The target was a bacterial protein containing a DUF1653 domain, and the sequence used may represent a single domain of it. The site comprised its N-terminal segment, strands joined by a short loop, part of a helix and a few residues near the C-terminus.

Target sequence: MHEIVVGGLYRHFKGMYYYVKDIAIHSETGEPFVVYQQLYGERKTYIRPLSMFASPVDHEKYPDVKQKERFKLMSGRDKA

The binder was a 125-residue nanobody (VHH) that began as: DVQLVESGGGLVQAGGSLRLSCAASGFTFSDEIMYWGRQAPGKGREWVSGIGPDDSSTGYASSVKGRFTISRDNAKNTLYLQMNNLKPEDTALYYCAKLIIETLLSGVRVAFLYWGQGTQVTVSS

Predicted starting complex, target first:
């Protein structure tokens, strides 16, 4: 589990990059969501439960994935 | 200092019930949305339920809806989870949590769930 940096650049473990725009609260259920945007293609904005965004990769489901985080915060070197 | 202390876990047979408690301190409990989450062995943590500052706003994961009831007592700074009709797949370490959003000295905003230490629930067949 890790802090979510609002405005941070993240790499999803499948290789795609996203920008975290905000944290939102589901108005009926109270569940917190990360609001994030594709940095590729159609530039769509998505939501995902905060607990899922900040969770580790399920290596039983994805045994060949080396990244431990579902979304890894990128440093300046990683962004280049 | 935020503190969240869970209790009420234990070993129970399938079909049984448990009531979890979470004692909160270090913040204005009545102002906060509060959450229960759980972590099964070898799995990541998952959201289970949430409750707004008043107890009229509640939400549940589909896997527990109809079996679990979240509630709060703002006078006692205590969050509850009533778990009925427990199943072996409910076996997990159960945590209460609150959302933390902070602005660092750099001006960067960070968000995370602050979790308690957890209380173990084990459901035998």
């Amino acid at each position: 589990m890790h802090e979510i940096v609002v405005g941070g650049l993240y790499r999803h473990f499948k290789g795609m990059y996203y920008y975290v725009k905000d944290i939102a609260i589901h108005s009926e259920t109270g569940e917190p969501f990360v609001v994030y945007q594709q940095l590729y293609g159609e530039r769509k904005t998505y939501i995902r439960p905060l607990s899922m965004f900040a969770s580790p990769v399920d290596h039983e489901k994805y045994p060949d994935v080396k990244q431990k985080e579902r979304f890894k915060l990128m440093s300046g070197r990683d962004k280049a | 200092d935020v503190q969240l202390v869970e209790s009420g876990g234990g070993l129970v047979q399938a079909g049984g019930s448990l009531r979890l408690s979470c004692a909160a301190s270090g913040f204005t409990f009545s102002d906060e949305i509060m959450y229960w989450g759980r972590q099964a062995p070898g799995k990541g943590r998952e959201w289970v339920s949430g409750i707004g500052p008043d107890d009229s706003s509640t939400g549940y994961a589909s896997s527990v809806k109809g079996r679990f009831t979240i509630s709060r007592d703002n006078a006692k700074n205590t969050l509850y989870l009533q778990m009925n009709n427990l199943k072996p797949e409910d076996t997990a370490l159960y945590y209460c949590a609150k959302l933390i959003i902070e602005t660092l000295l750099s001006g960067v905003r960070v968000a995370f769930l602050y979790w308690g230490q957890g209380t173990q629930v084990t459901v035998s067949s």

All structures and binding outcomes described here were predicted by computation, and none was measured in an assay. Each candidate carried one script-chosen substitution and was compared with the working design, the best obtained up to that point. Residues are numbered sequentially along each chain, not by an antibody scheme. The starting design could not be placed reliably on the target.

## Candidate 1: L105→P

The predicted effect of L105→P, in CDR3, was unfavorable for binding. Neither version had a dependable binding mode, so contacts could not explain the result. Proline restricts the backbone and removes an amide hydrogen, which may have suited this loop poorly. L105 was retained.

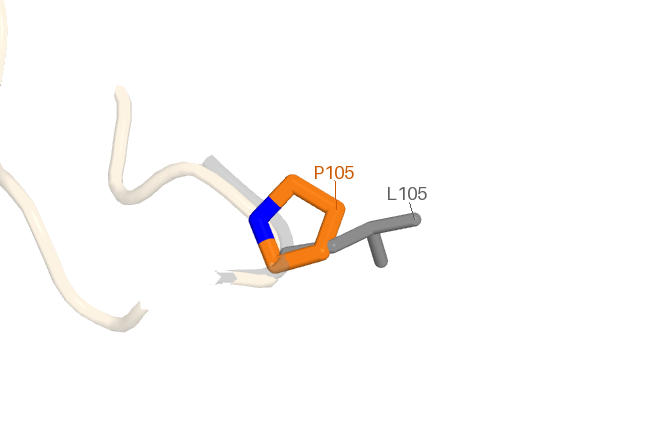
Close-up of L105→P, with the old side chain in gray and the new in orange; target residues, blue in close-ups, are too distant to be drawn here. These views use one predicted model apiece and draw its polar contacts as dashes; the text follows the consensus of the predictions, so the two can differ.

## Candidate 2: G52→F

With G52→F, in CDR2, the modelled association with the target improved greatly. The binder now adopted a defined position, with F52 lying against target S27 and G30. Glycine offered no side chain, whereas an aromatic ring probably provided a broad surface to cover these small loop residues. This candidate became the working design.

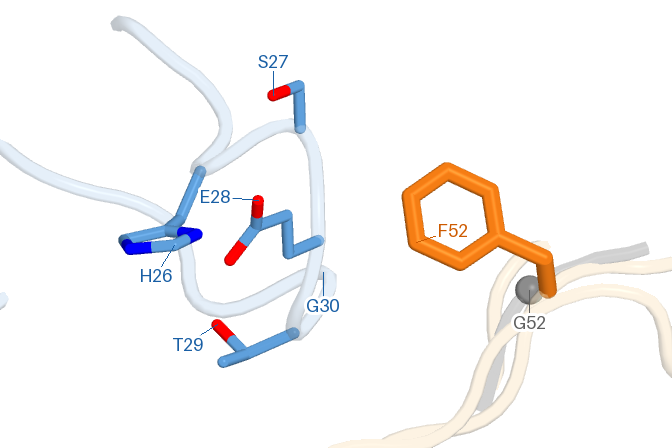
G52→F beside the target segment from H26 to G30.

## Candidate 3: L99→M

For L99→M, in CDR3, the prediction was poorer binding. Leucine rested against target I25 and P32. Methionine kept both and also reached target I23, but binder I33 lost its contact with target I25. The longer, more flexible side chain may have fitted this hydrophobic patch less well despite its reach, and L99 was kept.

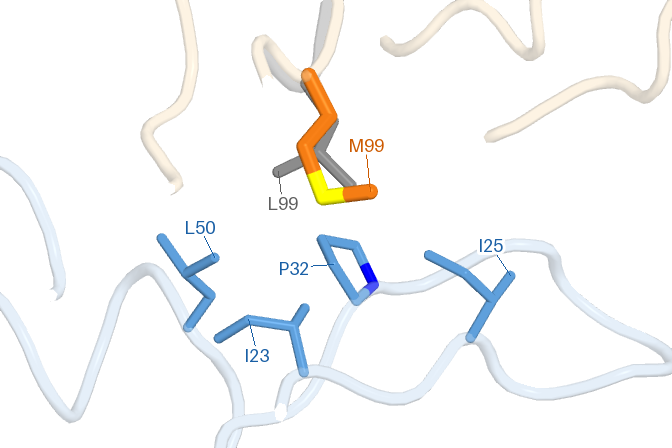
L99→M with target I23, I25, P32 and L50.

## Candidate 4: F52→N

The F52→N variant lost predicted affinity. Asparagine formed a hydrogen bond to the backbone of target E28, replacing the ring's packing against target S27 and G30. A small polar group apparently could not make up for that surface coverage, so F52 stayed in CDR2.

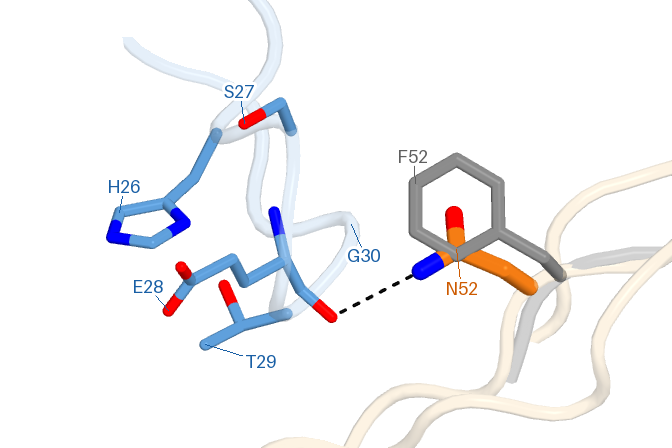
F52→N with target H26, S27, E28, T29 and G30.

## Candidate 5: A111→I

The computed effect of A111→I, in CDR3, was strongly unfavorable for binding. Alanine made a main-chain hydrogen bond with the backbone of target I4 and touched target I23. Isoleucine preserved both and added target V6, but binder L99 lost target P32 and binder V110 lost target V5.

Binder E102 also moved away from the like-charged target E3, a relief that was evidently not enough. The branched side chain probably needed more room than the paired backbones allowed, shifting its neighbors. A111 was retained.

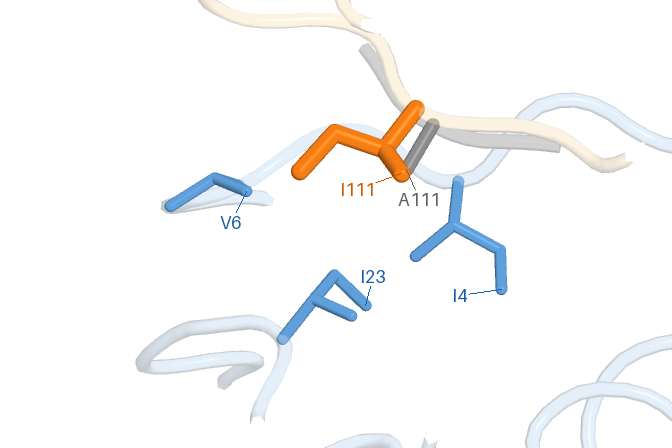
A111→I with target I4, V6 and I23.

## Candidate 6: G59→A

With G59→A, in CDR2, the predicted association deteriorated. Glycine only grazed target T29, while alanine packed against it, and binder L113 gained contact with target P32. However, binder F52 lost target S27, and binder S57 lost its hydrogen bond to the backbone of target E28. Even a methyl group seemed enough to displace CDR2 from the target loop, and G59 was kept.

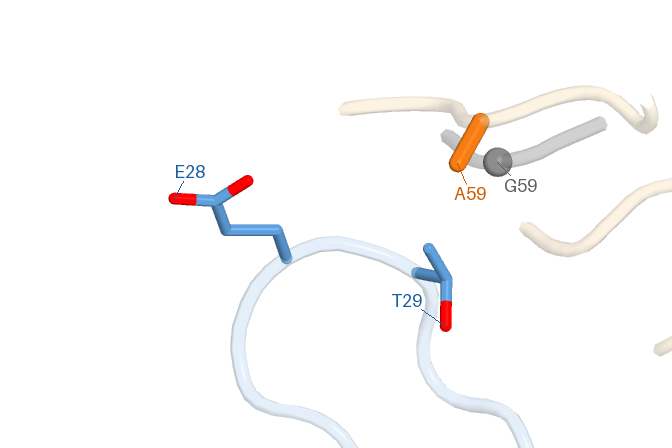
G59→A next to target E28 and T29.

## Candidate 7: G50→V

For G50→V, also in CDR2, the computed outcome was much poorer binding. Glycine lay just within reach of target T29, and the valine variant could no longer be positioned reliably. The lack of a side chain had probably left space for the target loop. The working design was unchanged.

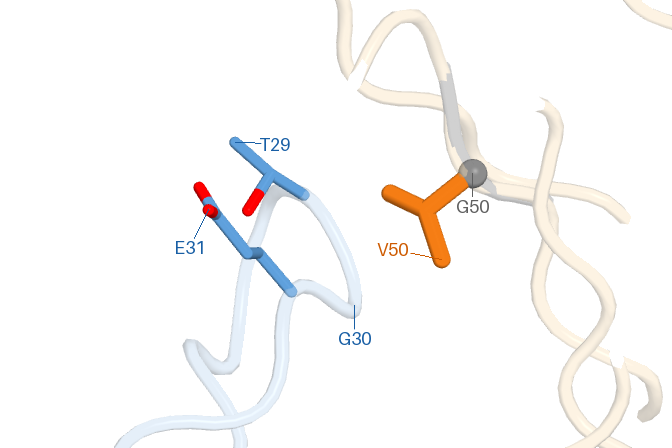
G50→V, with the variant laid onto the earlier design's pose, near target T29, G30 and E31.

## Candidate 8: G59→L

The G59→L variant suffered a large loss of predicted affinity. Where glycine had lightly brushed target T29, leucine left the complex without a trustworthy arrangement. Together with the milder loss for alanine, this suggested a steric limit at position 59, with a penalty that grew with side-chain size. Glycine again remained.

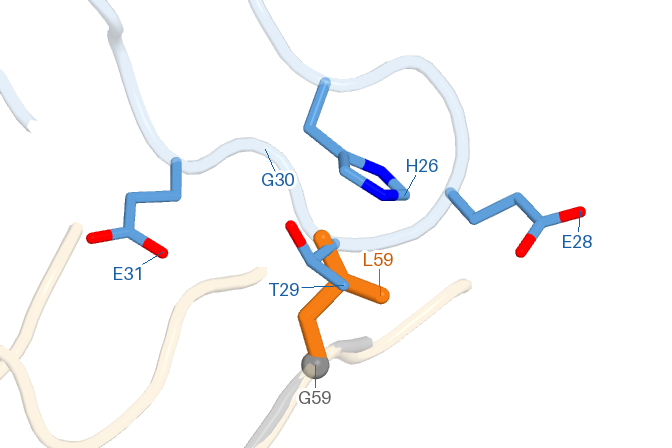
G59→L, superimposed on the earlier design's pose, with target H26 and E28 through E31.

## Candidate 9: S57→K

The predicted effect of S57→K, in CDR2, was favorable for binding. Serine had hydrogen-bonded to the backbone of target E28, and lysine bonded to that of target S27 instead. Its length may have allowed better geometry, and its positive charge may have suited the nearby acidic E28, although no salt bridge appeared. K57 joined F52 in the working design.

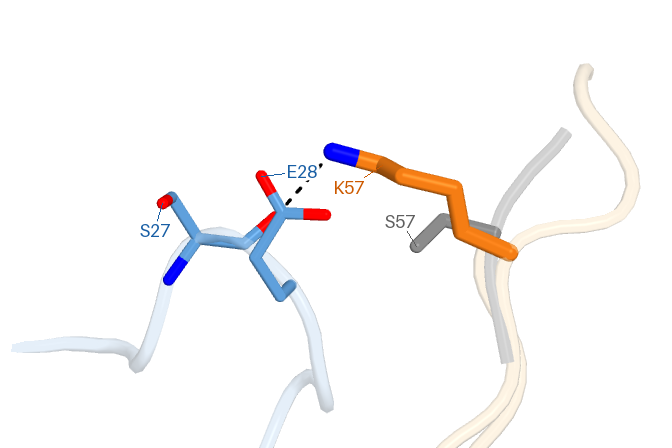
S57→K with target S27 and E28.

## Candidate 10: I33→L

With I33→L, in CDR1, the modelled association held at about the same level. Both isomers packed against target I25, suggesting that this contact was insensitive to where the side chain branched. With no clear advantage for leucine, I33 was kept.

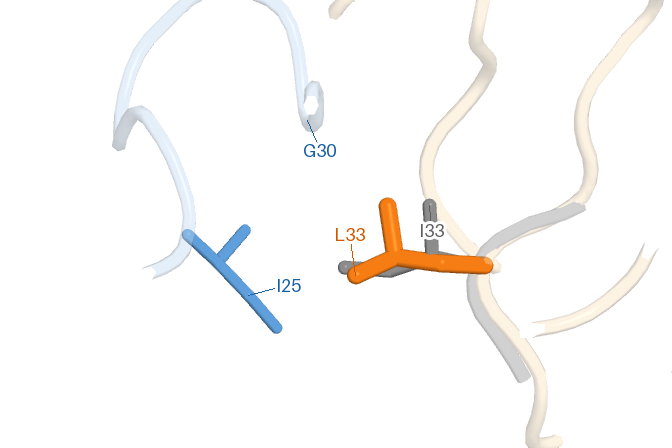
I33→L with target I25 and G30.

## Candidate 11: I101→W

For I101→W, in CDR3, the prediction was improved binding. Isoleucine had made no consistent contact with the target, whereas tryptophan lay against target V6 and I23, and binder L104 gained contact with target R77. In exchange, binder I33 and L99 no longer packed against target I25, nor binder R109 against target V6.

Covering hydrophobic side chains with the large indole ring plausibly outweighed these losses. W101 was carried forward with F52 and K57.

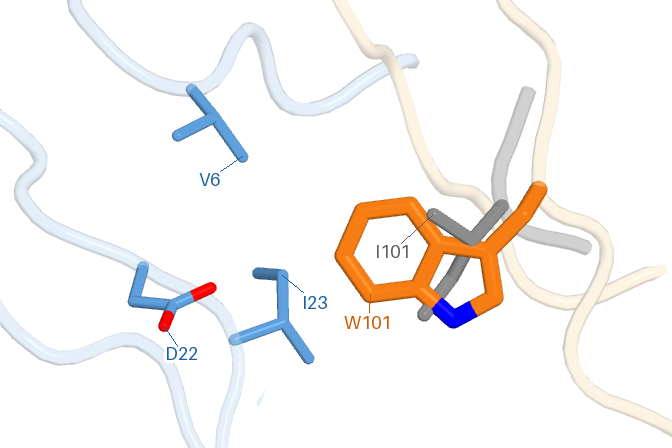
I101→W with target V6, D22 and I23.

## Candidate 12: F52→S

The F52→S variant lost affinity in the model. In the working design, this CDR2 ring covered target S27, T29 and G30. Serine made no lasting contact, and binder L104 also lost target R77. As with asparagine, a small polar residue seemed unable to replace the ring's packing, and F52 was retained.

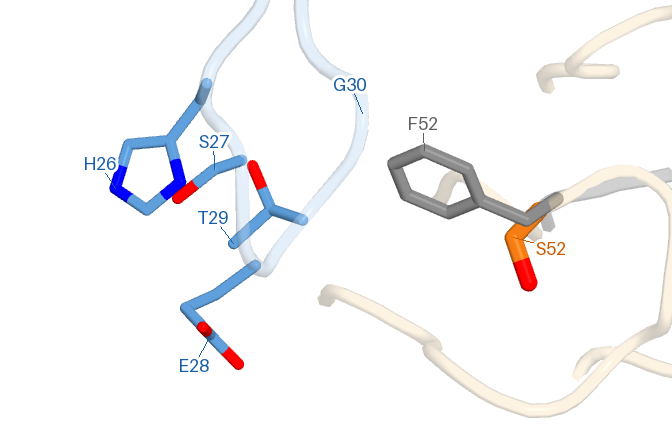
F52→S alongside target residues H26 to G30.

## Candidate 13: A111→M

The modelled effect of A111→M, in CDR3, was strongly unfavorable for binding. The main-chain hydrogen bond with target I4 persisted, methionine added packing against target I23 and L50, and binder Y114 reached target M1. These gains did not explain the decline. Since isoleucine had also fared badly, the position probably had little room for bulk, whether branched or flexible. A111 stayed.

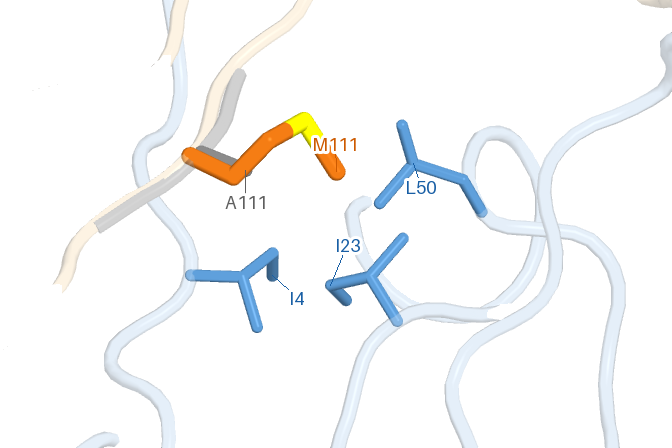
A111→M with target I4, I23 and L50.

## Candidate 14: V108→G

With V108→G, in CDR3, the computed association weakened. Valine had rested against target K79, and glycine made no stable contact, although binder V110 gained target I4. Lysine has a long aliphatic stem that can support nonpolar packing, so the loss of this contact, perhaps with added loop flexibility, was a likely cause. V108 was kept.

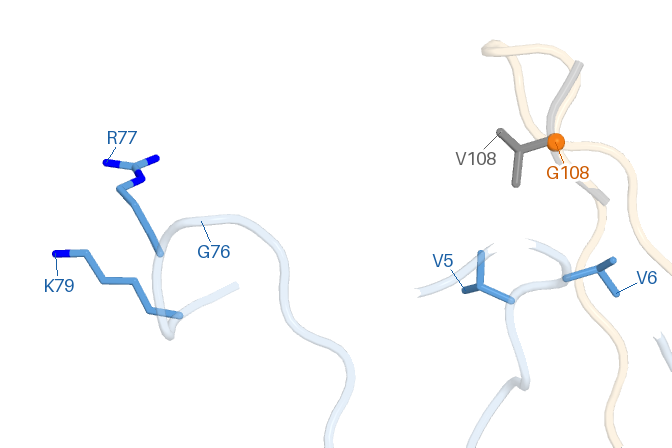
V108→G with target V5, V6, G76, R77 and K79.

## Candidate 15: L99→W

For L99→W, in CDR3, the predicted result was much poorer binding. Leucine by now only skimmed target I23, I25, P32 and L50, and tryptophan packed against all of them. Binder K57 gained a salt bridge with target E28 and binder L104 reached target D78 and K79, while binder L113 lost target L50.

The contacts alone did not account for so large a decline. As with methionine, a residue reaching farther than leucine may have crowded the patch and disturbed its neighbors. L99 remained.

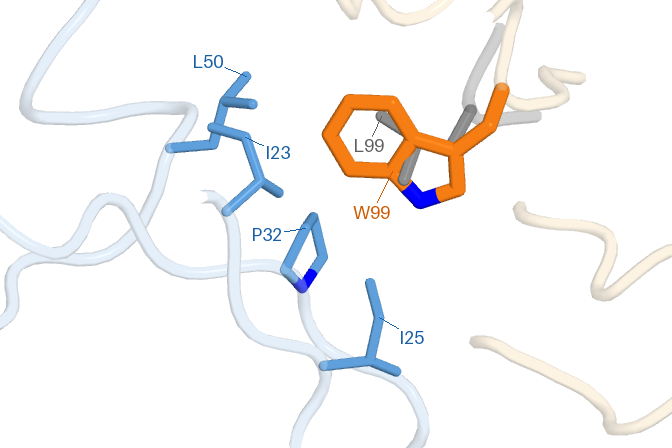
L99→W among target I23, I25, P32 and L50.

## Candidate 16: L104→G

The L104→G variant lost predicted affinity. This CDR3 leucine had packed against target R77, whereas glycine did not consistently touch the target. As at position 108, removing the side chain probably cost peripheral packing and loosened the loop. The substitution was not adopted.

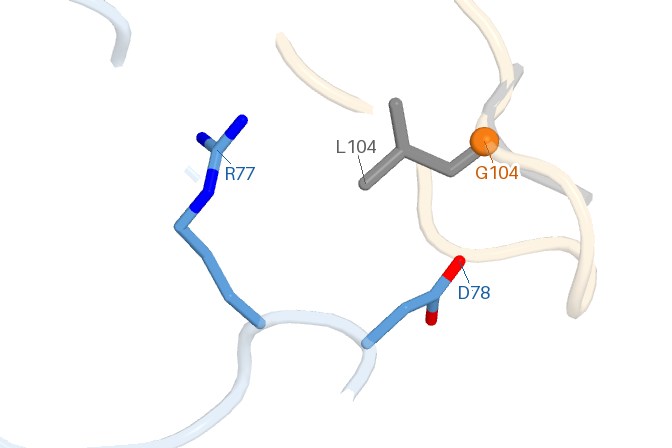
L104→G with target R77 and D78.

## The final design and what the target favored

The best design overall combined G52→F, S57→K and I101→W. It was predicted to bind far better than the starting design, and its interface was modelled with confidence.

Final sequence: DVQLVESGGGLVQAGGSLRLSCAASGFTFSDEIMYWGRQAPGKGREWVSGIFPDDSKTGYASSVKGRFTISRDNAKNTLYLQMNNLKPEDTALYYCAKLIWETLLSGVRVAFLYWGQGTQVTVSS

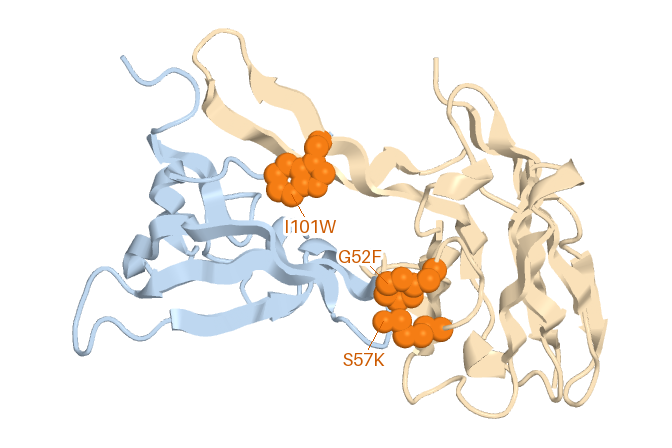
The whole final complex, with the target in pale blue, the binder in pale orange and the side chains that differ from the start as orange spheres.

The predictions favored a binder that engaged two neighboring regions. At the target segment from S27 to P32, they preferred an aromatic ring at binder position 52 over glycine or small polar residues, and lysine over serine at 57, where it bonded to the backbone of target S27 and lay against target E28. Binder Y35 hydrogen-bonded to the backbone of target G30 and contacted target P32, while framework W47 covered target T29 and E31. Neither of these binder residues was varied.

At the target's N-terminal segment, the favored arrangement paired backbones, joining binder R109 to target V6 and binder A111 to target I4. R109 also formed a salt bridge with target D22, and binder V110, F112 and L113 added packing. Tryptophan was preferred at 101 to cover target V6 and I23, and aliphatic side chains were preferred over glycine at 104 and 108, against target R77 and K79. Binder E102 remained near target E3, a possible repulsion that no substitution tested directly.

The predictions argued against adding side chains at binder G50 and G59, enlarging A111, replacing L99 with a longer or bulkier residue, and placing proline at 105. Added contacts alone did not make a better design: larger side chains appeared to help where there was open target surface to cover, and to hurt where the two proteins already fitted closely.